A tryptophan near the end of a helix is the landmark of this site on the target, an SCP domain-containing protein from Caenorhabditis. The binder is a nanobody (VHH), numbered sequentially along its chain rather than by an antibody scheme. Nothing here is measured in a lab: every structure and every outcome is a computed prediction.

Target sequence: MKLFILLLLLVSTAYNQYPRLPDYRRQRCADETNAYRSHYAKQHSIANMNKLDYNPELEQKLLDKWASIEQCPDTSVKYEDGFVFGLNVKNSKGLIHNLASNAGSMEIACIETTGCEDVPVLSIVMDFG

Starting nanobody: QVQLVESGGALVQPGGSLRLSCAASGFTLRSYILRWYRQAPGKEREWVAGMFPGGSATSYEDSVKGRFTISRDDARNTVYLQMNSLKPEDTAVYYCNVPKRDNYWGQGTQVTVSS

A model of the two together, with the target as the first chain:
Amino acid sequence: MKLFILLLLLVSTAYNQYPRLPDYRRQRCADETNAYRSHYAKQHSIANMNKLDYNPELEQKLLDKWASIEQCPDTSVKYEDGFVFGLNVKNSKGLIHNLASNAGSMEIACIETTGCEDVPVLSIVMDFG
Amino acid sequence: QVQLVESGGALVQPGGSLRLSCAASGFTLRSYILRWYRQAPGKEREWVAGMFPGGSATSYEDSVKGRFTISRDDARNTVYLQMNSLKPEDTAVYYCNVPKRDNYWGQGTQVTVSS
Repeated sequence: MKLFILLLLLVSTAYNQYPRLPDYRRQRCADETNAYRSHYAKQHSIANMNKLDYNPELEQKLLDKWASIEQCPDTSVKYEDGFVFGLNVKNSKGLIHNLASNAGSMEIACIETTGCEDVPVLSIVMDFG
Repeated sequence: QVQLVESGGALVQPGGSLRLSCAASGFTLRSYILRWYRQAPGKEREWVAGMFPGGSATSYEDSVKGRFTISRDDARNTVYLQMNSLKPEDTAVYYCNVPKRDNYWGQGTQVTVSS
């Protein structure tokens, strides 16, 4: 039952939900990022790593950053106005490490785009505390 | 073979309105982020507005929020910029842009806002 529901949601949303994600994928983005942060905190003996809450209001900041870049971004990290942006976060453990290692961050949002490549790629924003 | 052609630029008075069009040929706009930029004399080109694939999300530079609206007609392969409450500082050449590979640009259309 749970797997069947998940499969239906993945099929129906993967092709039609650019750039804002359905709620289960928003939560998955936060959960995966929190999992990296939890592992990082254990490895580095960090006692007070905040759990990120998904904040849909940050999505517009991420859309604005993504849209304003003159060329389609390669995978990159940008810091601006108290936020950290991970653009086109693909297979970059070092990039995710930089996003996930700030213990003071409290909130996250995510979008997905295919504008530069033919496959969906996630982008992430977190407050930079 | 790939072309973007802007039109609709004009001389208007402050407070006026214009609608710019950008017609695309040689490719289908549907799958791309569609953007408008502008360049005032002696200044660098600056981003104005963007529309994500499918038209489900838009983004605007702060100085044009509430005054400018980006839209699209996928059947006509055209993107629009509706500009209301125009100000002298909106005077610029306006370009449409599709950021794929070498960034496709139009030739630009001149908007002049003057008394």

Each candidate is made from the best design so far, which I'll call the template. Mutations are always in the binder.

## Candidate 1: K100->G

With K100->G in CDR3, the modelled complex seems far more loosely bound. K100 forms a salt bridge with target D118, and glycine removes the charge while making the loop more flexible. Either could matter, but the variant has no reliable placement to inspect.

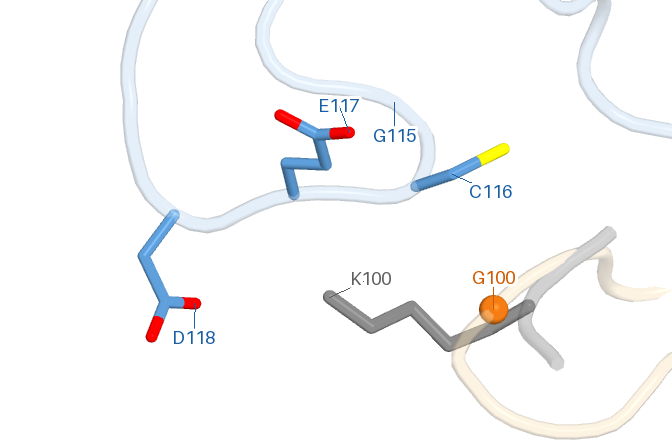
K100->G near target G115, C116, E117 and D118, with the old side chain gray, the new one orange and target residues blue. Only one of the repeated predictions is pictured each time, with dashes for its possible hydrogen bonds; only those that persist from model to model count as bonds in the text.

## Candidate 2: A57->V

With A57->V in CDR2, the binder is expected to track the template closely. Valine keeps alanine's contacts with target P19 and L63 and also reaches Y18. Elsewhere, binder Y37 gains a hydrogen bond to the target's S68 backbone, while binder S56 loses its bond to Y18. These changes may cancel, and the template stays.

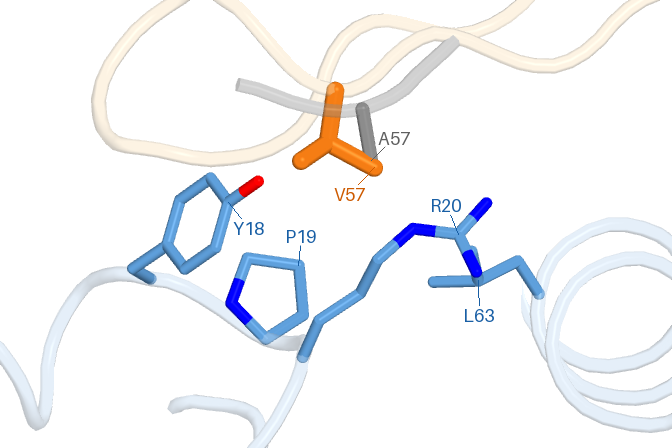
A57->V beside target Y18, P19, R20 and L63.

## Candidate 3: S56->R

For S56->R in CDR2, predicted binding heads sharply downward. The small serine hydrogen-bonds to the backbone of target Y18, and the arginine variant cannot be placed with confidence. Candidate 2 loses that bond harmlessly, so arginine's bulk or charge is the likelier problem.

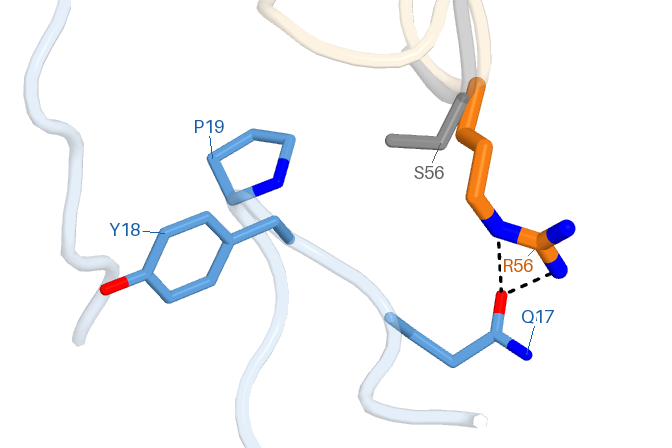
S56->R beside target Q17, Y18 and P19.

## Candidate 4: F52->L

The predicted interaction between the target and the F52->L variant suffers badly. In CDR2, F52 lies across a largely hydrophobic patch of target P19, L63, W66, A67 and T113. Leucine yields no dependable complex, perhaps because a smaller, branched side chain cannot cover that surface as a flat ring does.

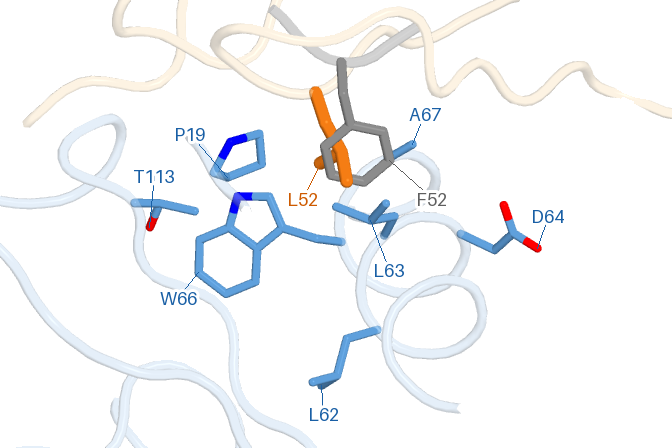
F52->L among target P19, L63, W66, A67 and T113.

## Candidate 5: R101->K/N103->L

With R101->K/N103->L in CDR3, the computed complex looks much more loosely bound. R101 has no persistent target contact, whereas N103 hydrogen-bonds to the backbone of target E70 and rests against Q71. Leucine's side chain cannot make that bond, which makes it the natural suspect, but the variant's placement is uncertain and neither mutation is tested alone.

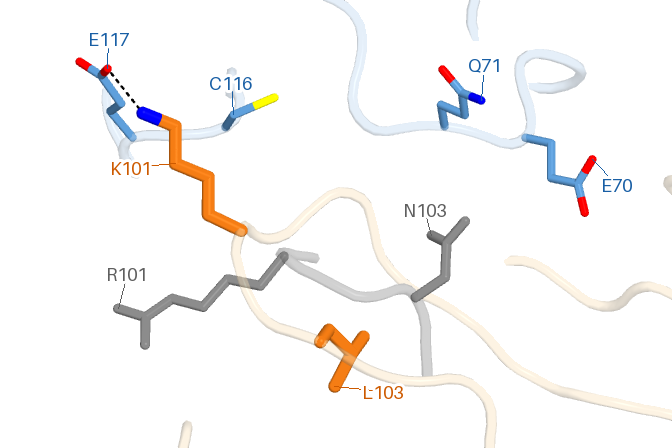
R101->K/N103->L near target E70, Q71, C116 and E117.

## Candidate 6: S31->W

Carrying S31->W in CDR1, the binder is predicted to keep pace with the template. Serine has no regular partner here, and even tryptophan only grazes target N16 and T114, which suggests a peripheral position. Binder I33 picks up contact with target T113, and binder S56 loses its hydrogen bond. The mutation is not kept.

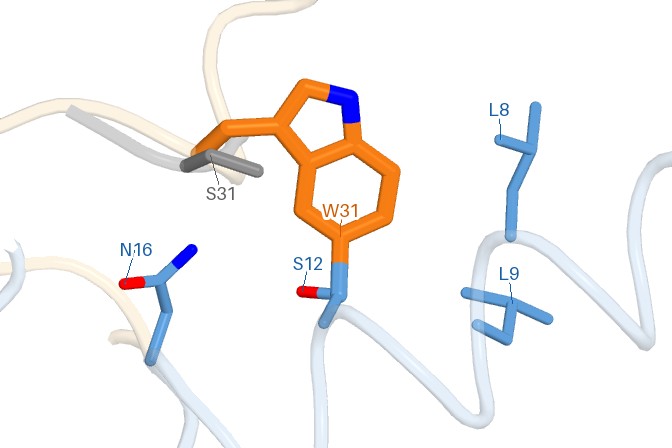
S31->W near target L8, L9, S12 and N16, with the old binder laid onto the new pose.

## Candidate 7: K100->R

K100->R moves predicted binding in neither direction. The salt bridge to target D118 gives way to glancing contact with C72 and D118, so the bridge itself seems dispensable. Set beside the glycine result, this points to side-chain length or positive charge as what matters. The template keeps lysine.

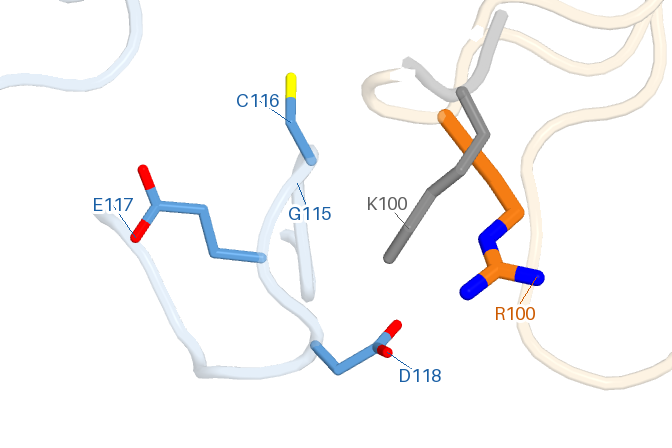
K100->R near target G115, C116, E117 and D118.

## Candidate 8: S56->Y/S59->I

The modelled interaction suffers heavily with S56->Y/S59->I. These CDR2 serines make hydrogen bonds, S56 to the backbone of target Y18 and S59 to target D64. Both become bulkier and more hydrophobic, and no convincing arrangement emerges. Crowding, or leaving the aspartate without its partner, could be responsible.

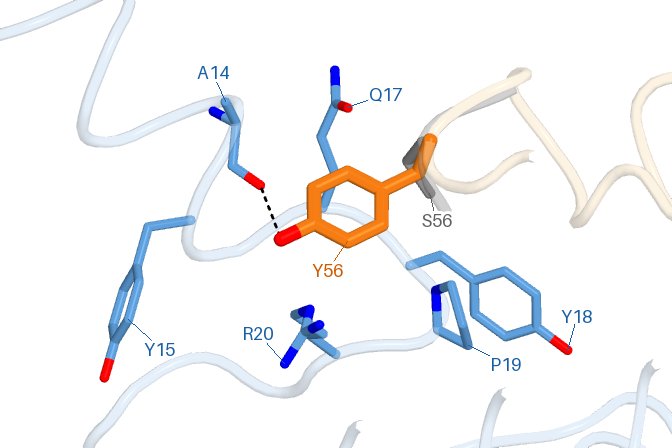
S56->Y beside target Y15, Q17, Y18, P19 and R20.

## Candidate 9: S31->D/S59->F

With S31->D/S59->F, the predicted complex seems far looser, and its geometry is unreliable. Phenylalanine replaces the hydroxyl that bonds to target D64 with a large nonpolar ring, a poor neighbour for a carboxylate. Binder S31 has no lasting contact to lose, though a new negative charge there could also contribute.

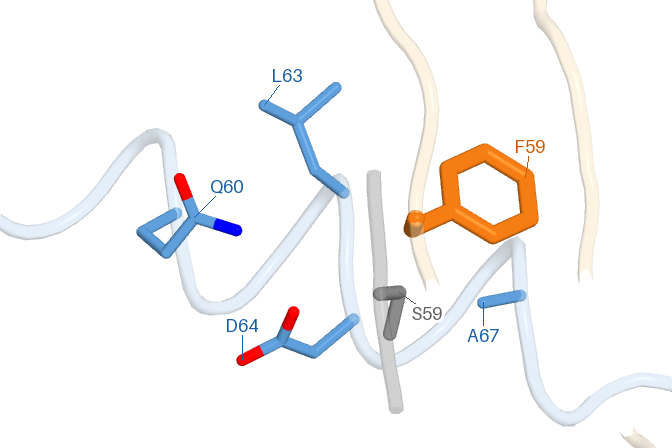
S59->F beside target Q60, L63, D64 and A67.

## Candidate 10: R35->S/S59->K

As long as R35->S/S59->K is included, the binder is expected to underperform the template. R35, in CDR1, hydrogen-bonds to the backbone of target A67, I69 and E70, where the helix runs into a loop. Exposed carbonyls at a helix end suit arginine well, and serine is probably too short to reach them.

The nanobody now docks differently: S35 only brushes target N102, and K59 lies against target F128 and G129 rather than pairing with D64. Either mutation could drive the move.

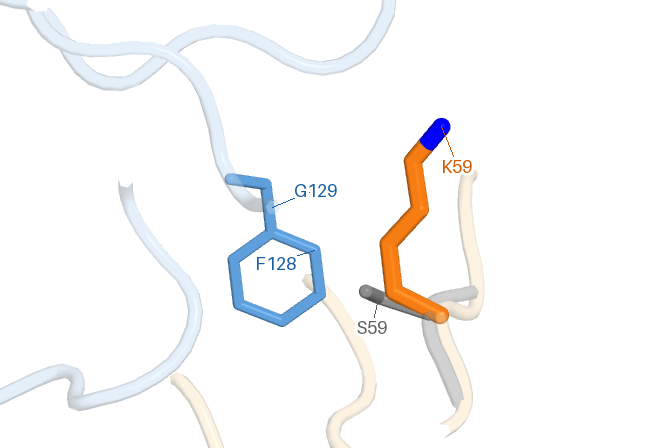
S59->K near target F128 and G129, with the old binder laid onto the new pose.

## Candidate 11: T58->E/N103->I

For T58->E/N103->I, the direction of predicted binding is steeply downward. T58, in CDR2, bonds to target Q60 through its own backbone, which glutamate could do too, although it brings negative charge toward a helix carrying D64. Isoleucine removes the CDR3 amide that bonds to the target's E70 backbone. This echoes candidate 5, but again there are two mutations and no trustworthy structure.

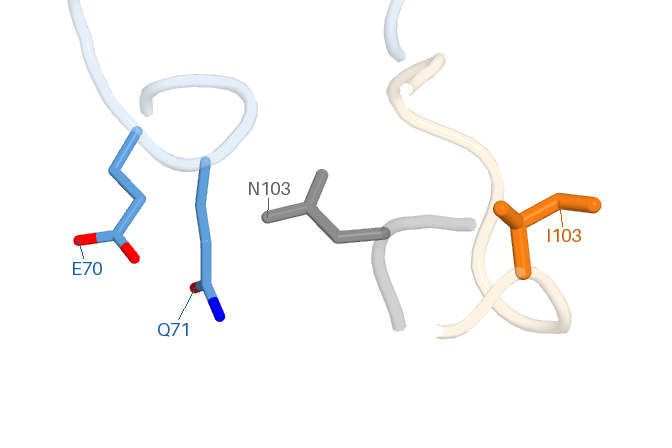
N103->I beside target E70 and Q71, with the variant laid onto the earlier design's pose.

## Candidate 12: K100->M

The computed interaction with the K100->M variant suffers greatly, leaving no well-defined complex. Methionine is nearly as long as lysine but has no charge to offer target D118. Since arginine is tolerated while glycine and methionine are not, positive charge near this acidic stretch looks like the requirement.

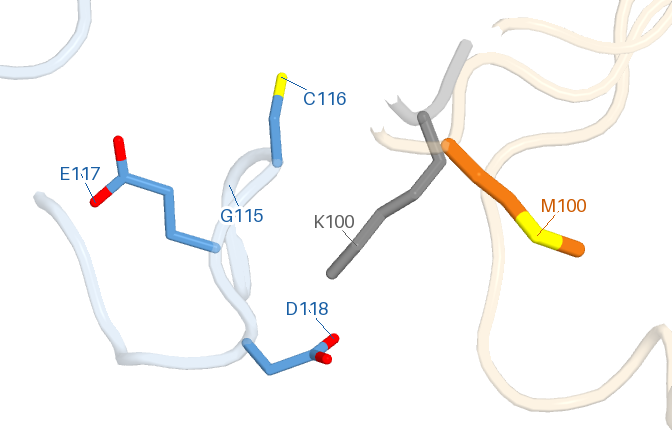
K100->M near target G115, C116, E117 and D118.

## Candidate 13: I33->L

With I33->L in CDR1, the modelled complex seems more tightly bound. Isoleucine sits against target W66, whereas leucine makes only light contact with W66 and A67, and binder S56 loses its bond to target Y18. The contacts don't explain the gain, though moving the side-chain branch away from the backbone may ease the fit. This design becomes the template.

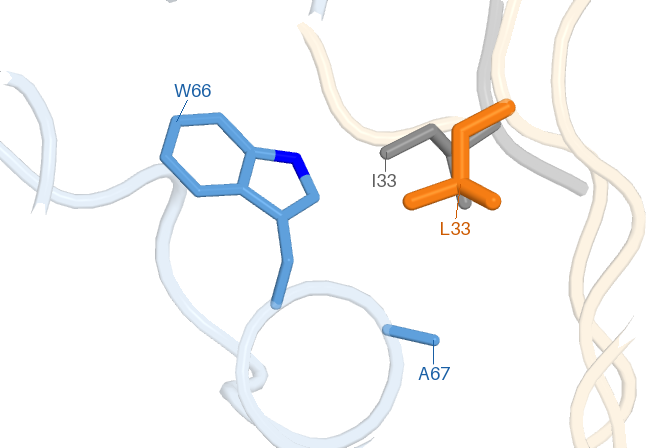
I33->L beside target W66 and A67.

## Candidate 14: A57->V/P99->R

With A57->V/P99->R added, the binder is predicted to outbind the L33 template. There, P99 in CDR3 has no consistent target contact. Arginine hydrogen-bonds to the backbone of target W66 and I69 and lies along W66 and C72, joining binder R35 at the helix end. V57 touches target P19 and L63, as alanine does.

Elsewhere, binder K65 gains a salt bridge with target D64, and binder N103 a hydrogen bond to target Q71. Binder R35 stops packing against target A67, and binder K100 loses its bridge to D118. R99 is the likelier contributor, since A57->V alone is neutral, but that result comes from the earlier template. Both mutations carry forward.

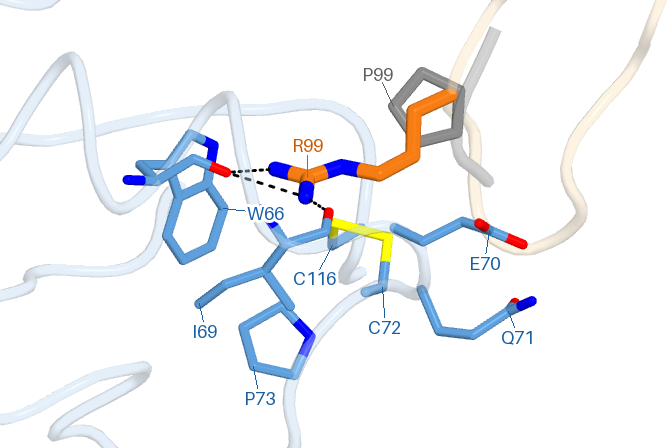
P99->R among target W66, I69, E70, Q71 and C72.

## Candidate 15: R99->Q/R101->Y

R99->Q/R101->Y leaves predicted binding about level. Glutamine gives up arginine's backbone bonds, but hydrogen-bonds to target W66 and touches C72 and C116. Y101 keeps the main-chain bond to target G115 that R101 makes in this template, and adds packing against G115, C116 and E117.

Binder W47 loses its bond to the target's A67 backbone, and binder N103 trades its bond to target Q71 for contact with E70. New packing may offset the lost hydrogen bonds. The template is unchanged.

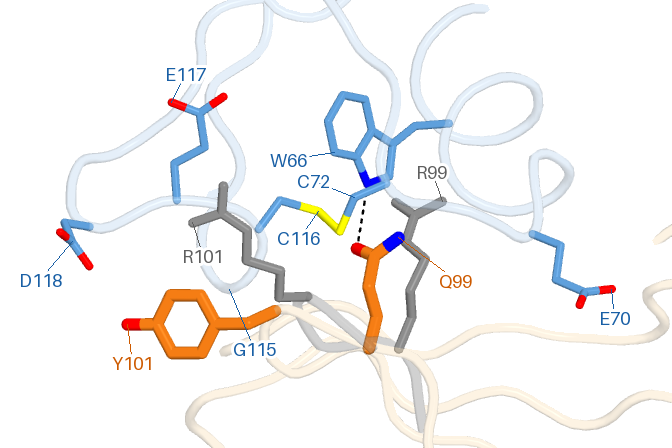
R99->Q/R101->Y near target W66, C72, G115, C116 and E117.

## Candidate 16: R30->Y/N103->T

The predicted interaction is essentially unaffected by R30->Y/N103->T. Position 30, in CDR1, has no steady partner with either side chain. T103 loses the hydrogen bond to target Q71 but keeps the one to the E70 backbone, which may be why it is tolerated while the leucine and isoleucine variants fare poorly. Binder R99 gains contact with target Q71, and binder D62 comes close to the like-charged target D64. Neither mutation is kept.

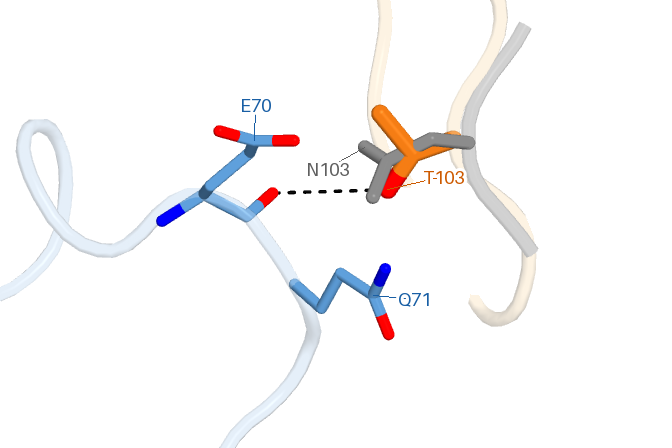
N103->T beside target E70 and Q71.

## What this target wants

The best design is candidate 14, carrying I33->L/A57->V/P99->R. It is predicted to bind far better than the start, with a confidently modelled interface.

Final nanobody: QVQLVESGGALVQPGGSLRLSCAASGFTLRSYLLRWYRQAPGKEREWVAGMFPGGSVTSYEDSVKGRFTISRDDARNTVYLQMNSLKPEDTAVYYCNVRKRDNYWGQGTQVTVSS

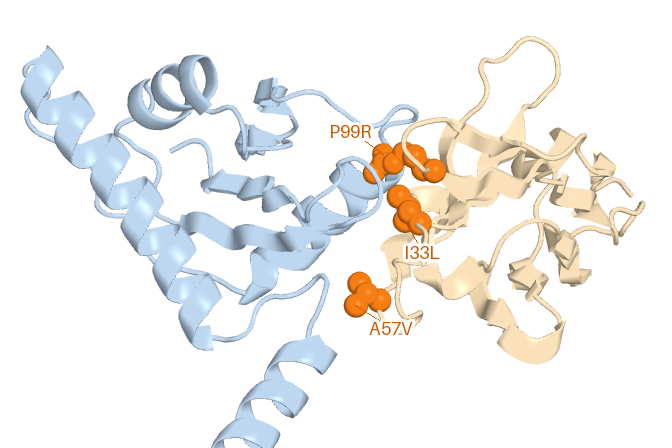
The whole final complex, with the target pale blue, the binder pale orange and the side chains from I33->L/A57->V/P99->R as orange spheres.

The predictions favor hydrogen-bond donors aimed at the target backbone from W66 to E70. Binder R35 and R99 supply them, along with a small polar residue, asparagine or threonine, at 103. Glutamine at 99 also serves, at least alongside Y101. Against the target's P19, L63, W66 and A67 patch, they favor an aromatic F52, leucine over isoleucine at 33, and alanine or valine at 57.

Around that core, binder S59 and K65 pair with target D64, while the main chain at 58 and 101 bonds to target Q60 and G115. The framework also contributes W47 against the target helix, and R45 and W105 at target E70, though none of these framework residues is varied.

The predictions argue against a neutral residue at binder position 100, leucine at 52 and arginine at 56. With less certainty, because the evidence comes from paired mutations, they also disfavor shortening R35, putting other large side chains at 56 or 59, and making 103 hydrophobic.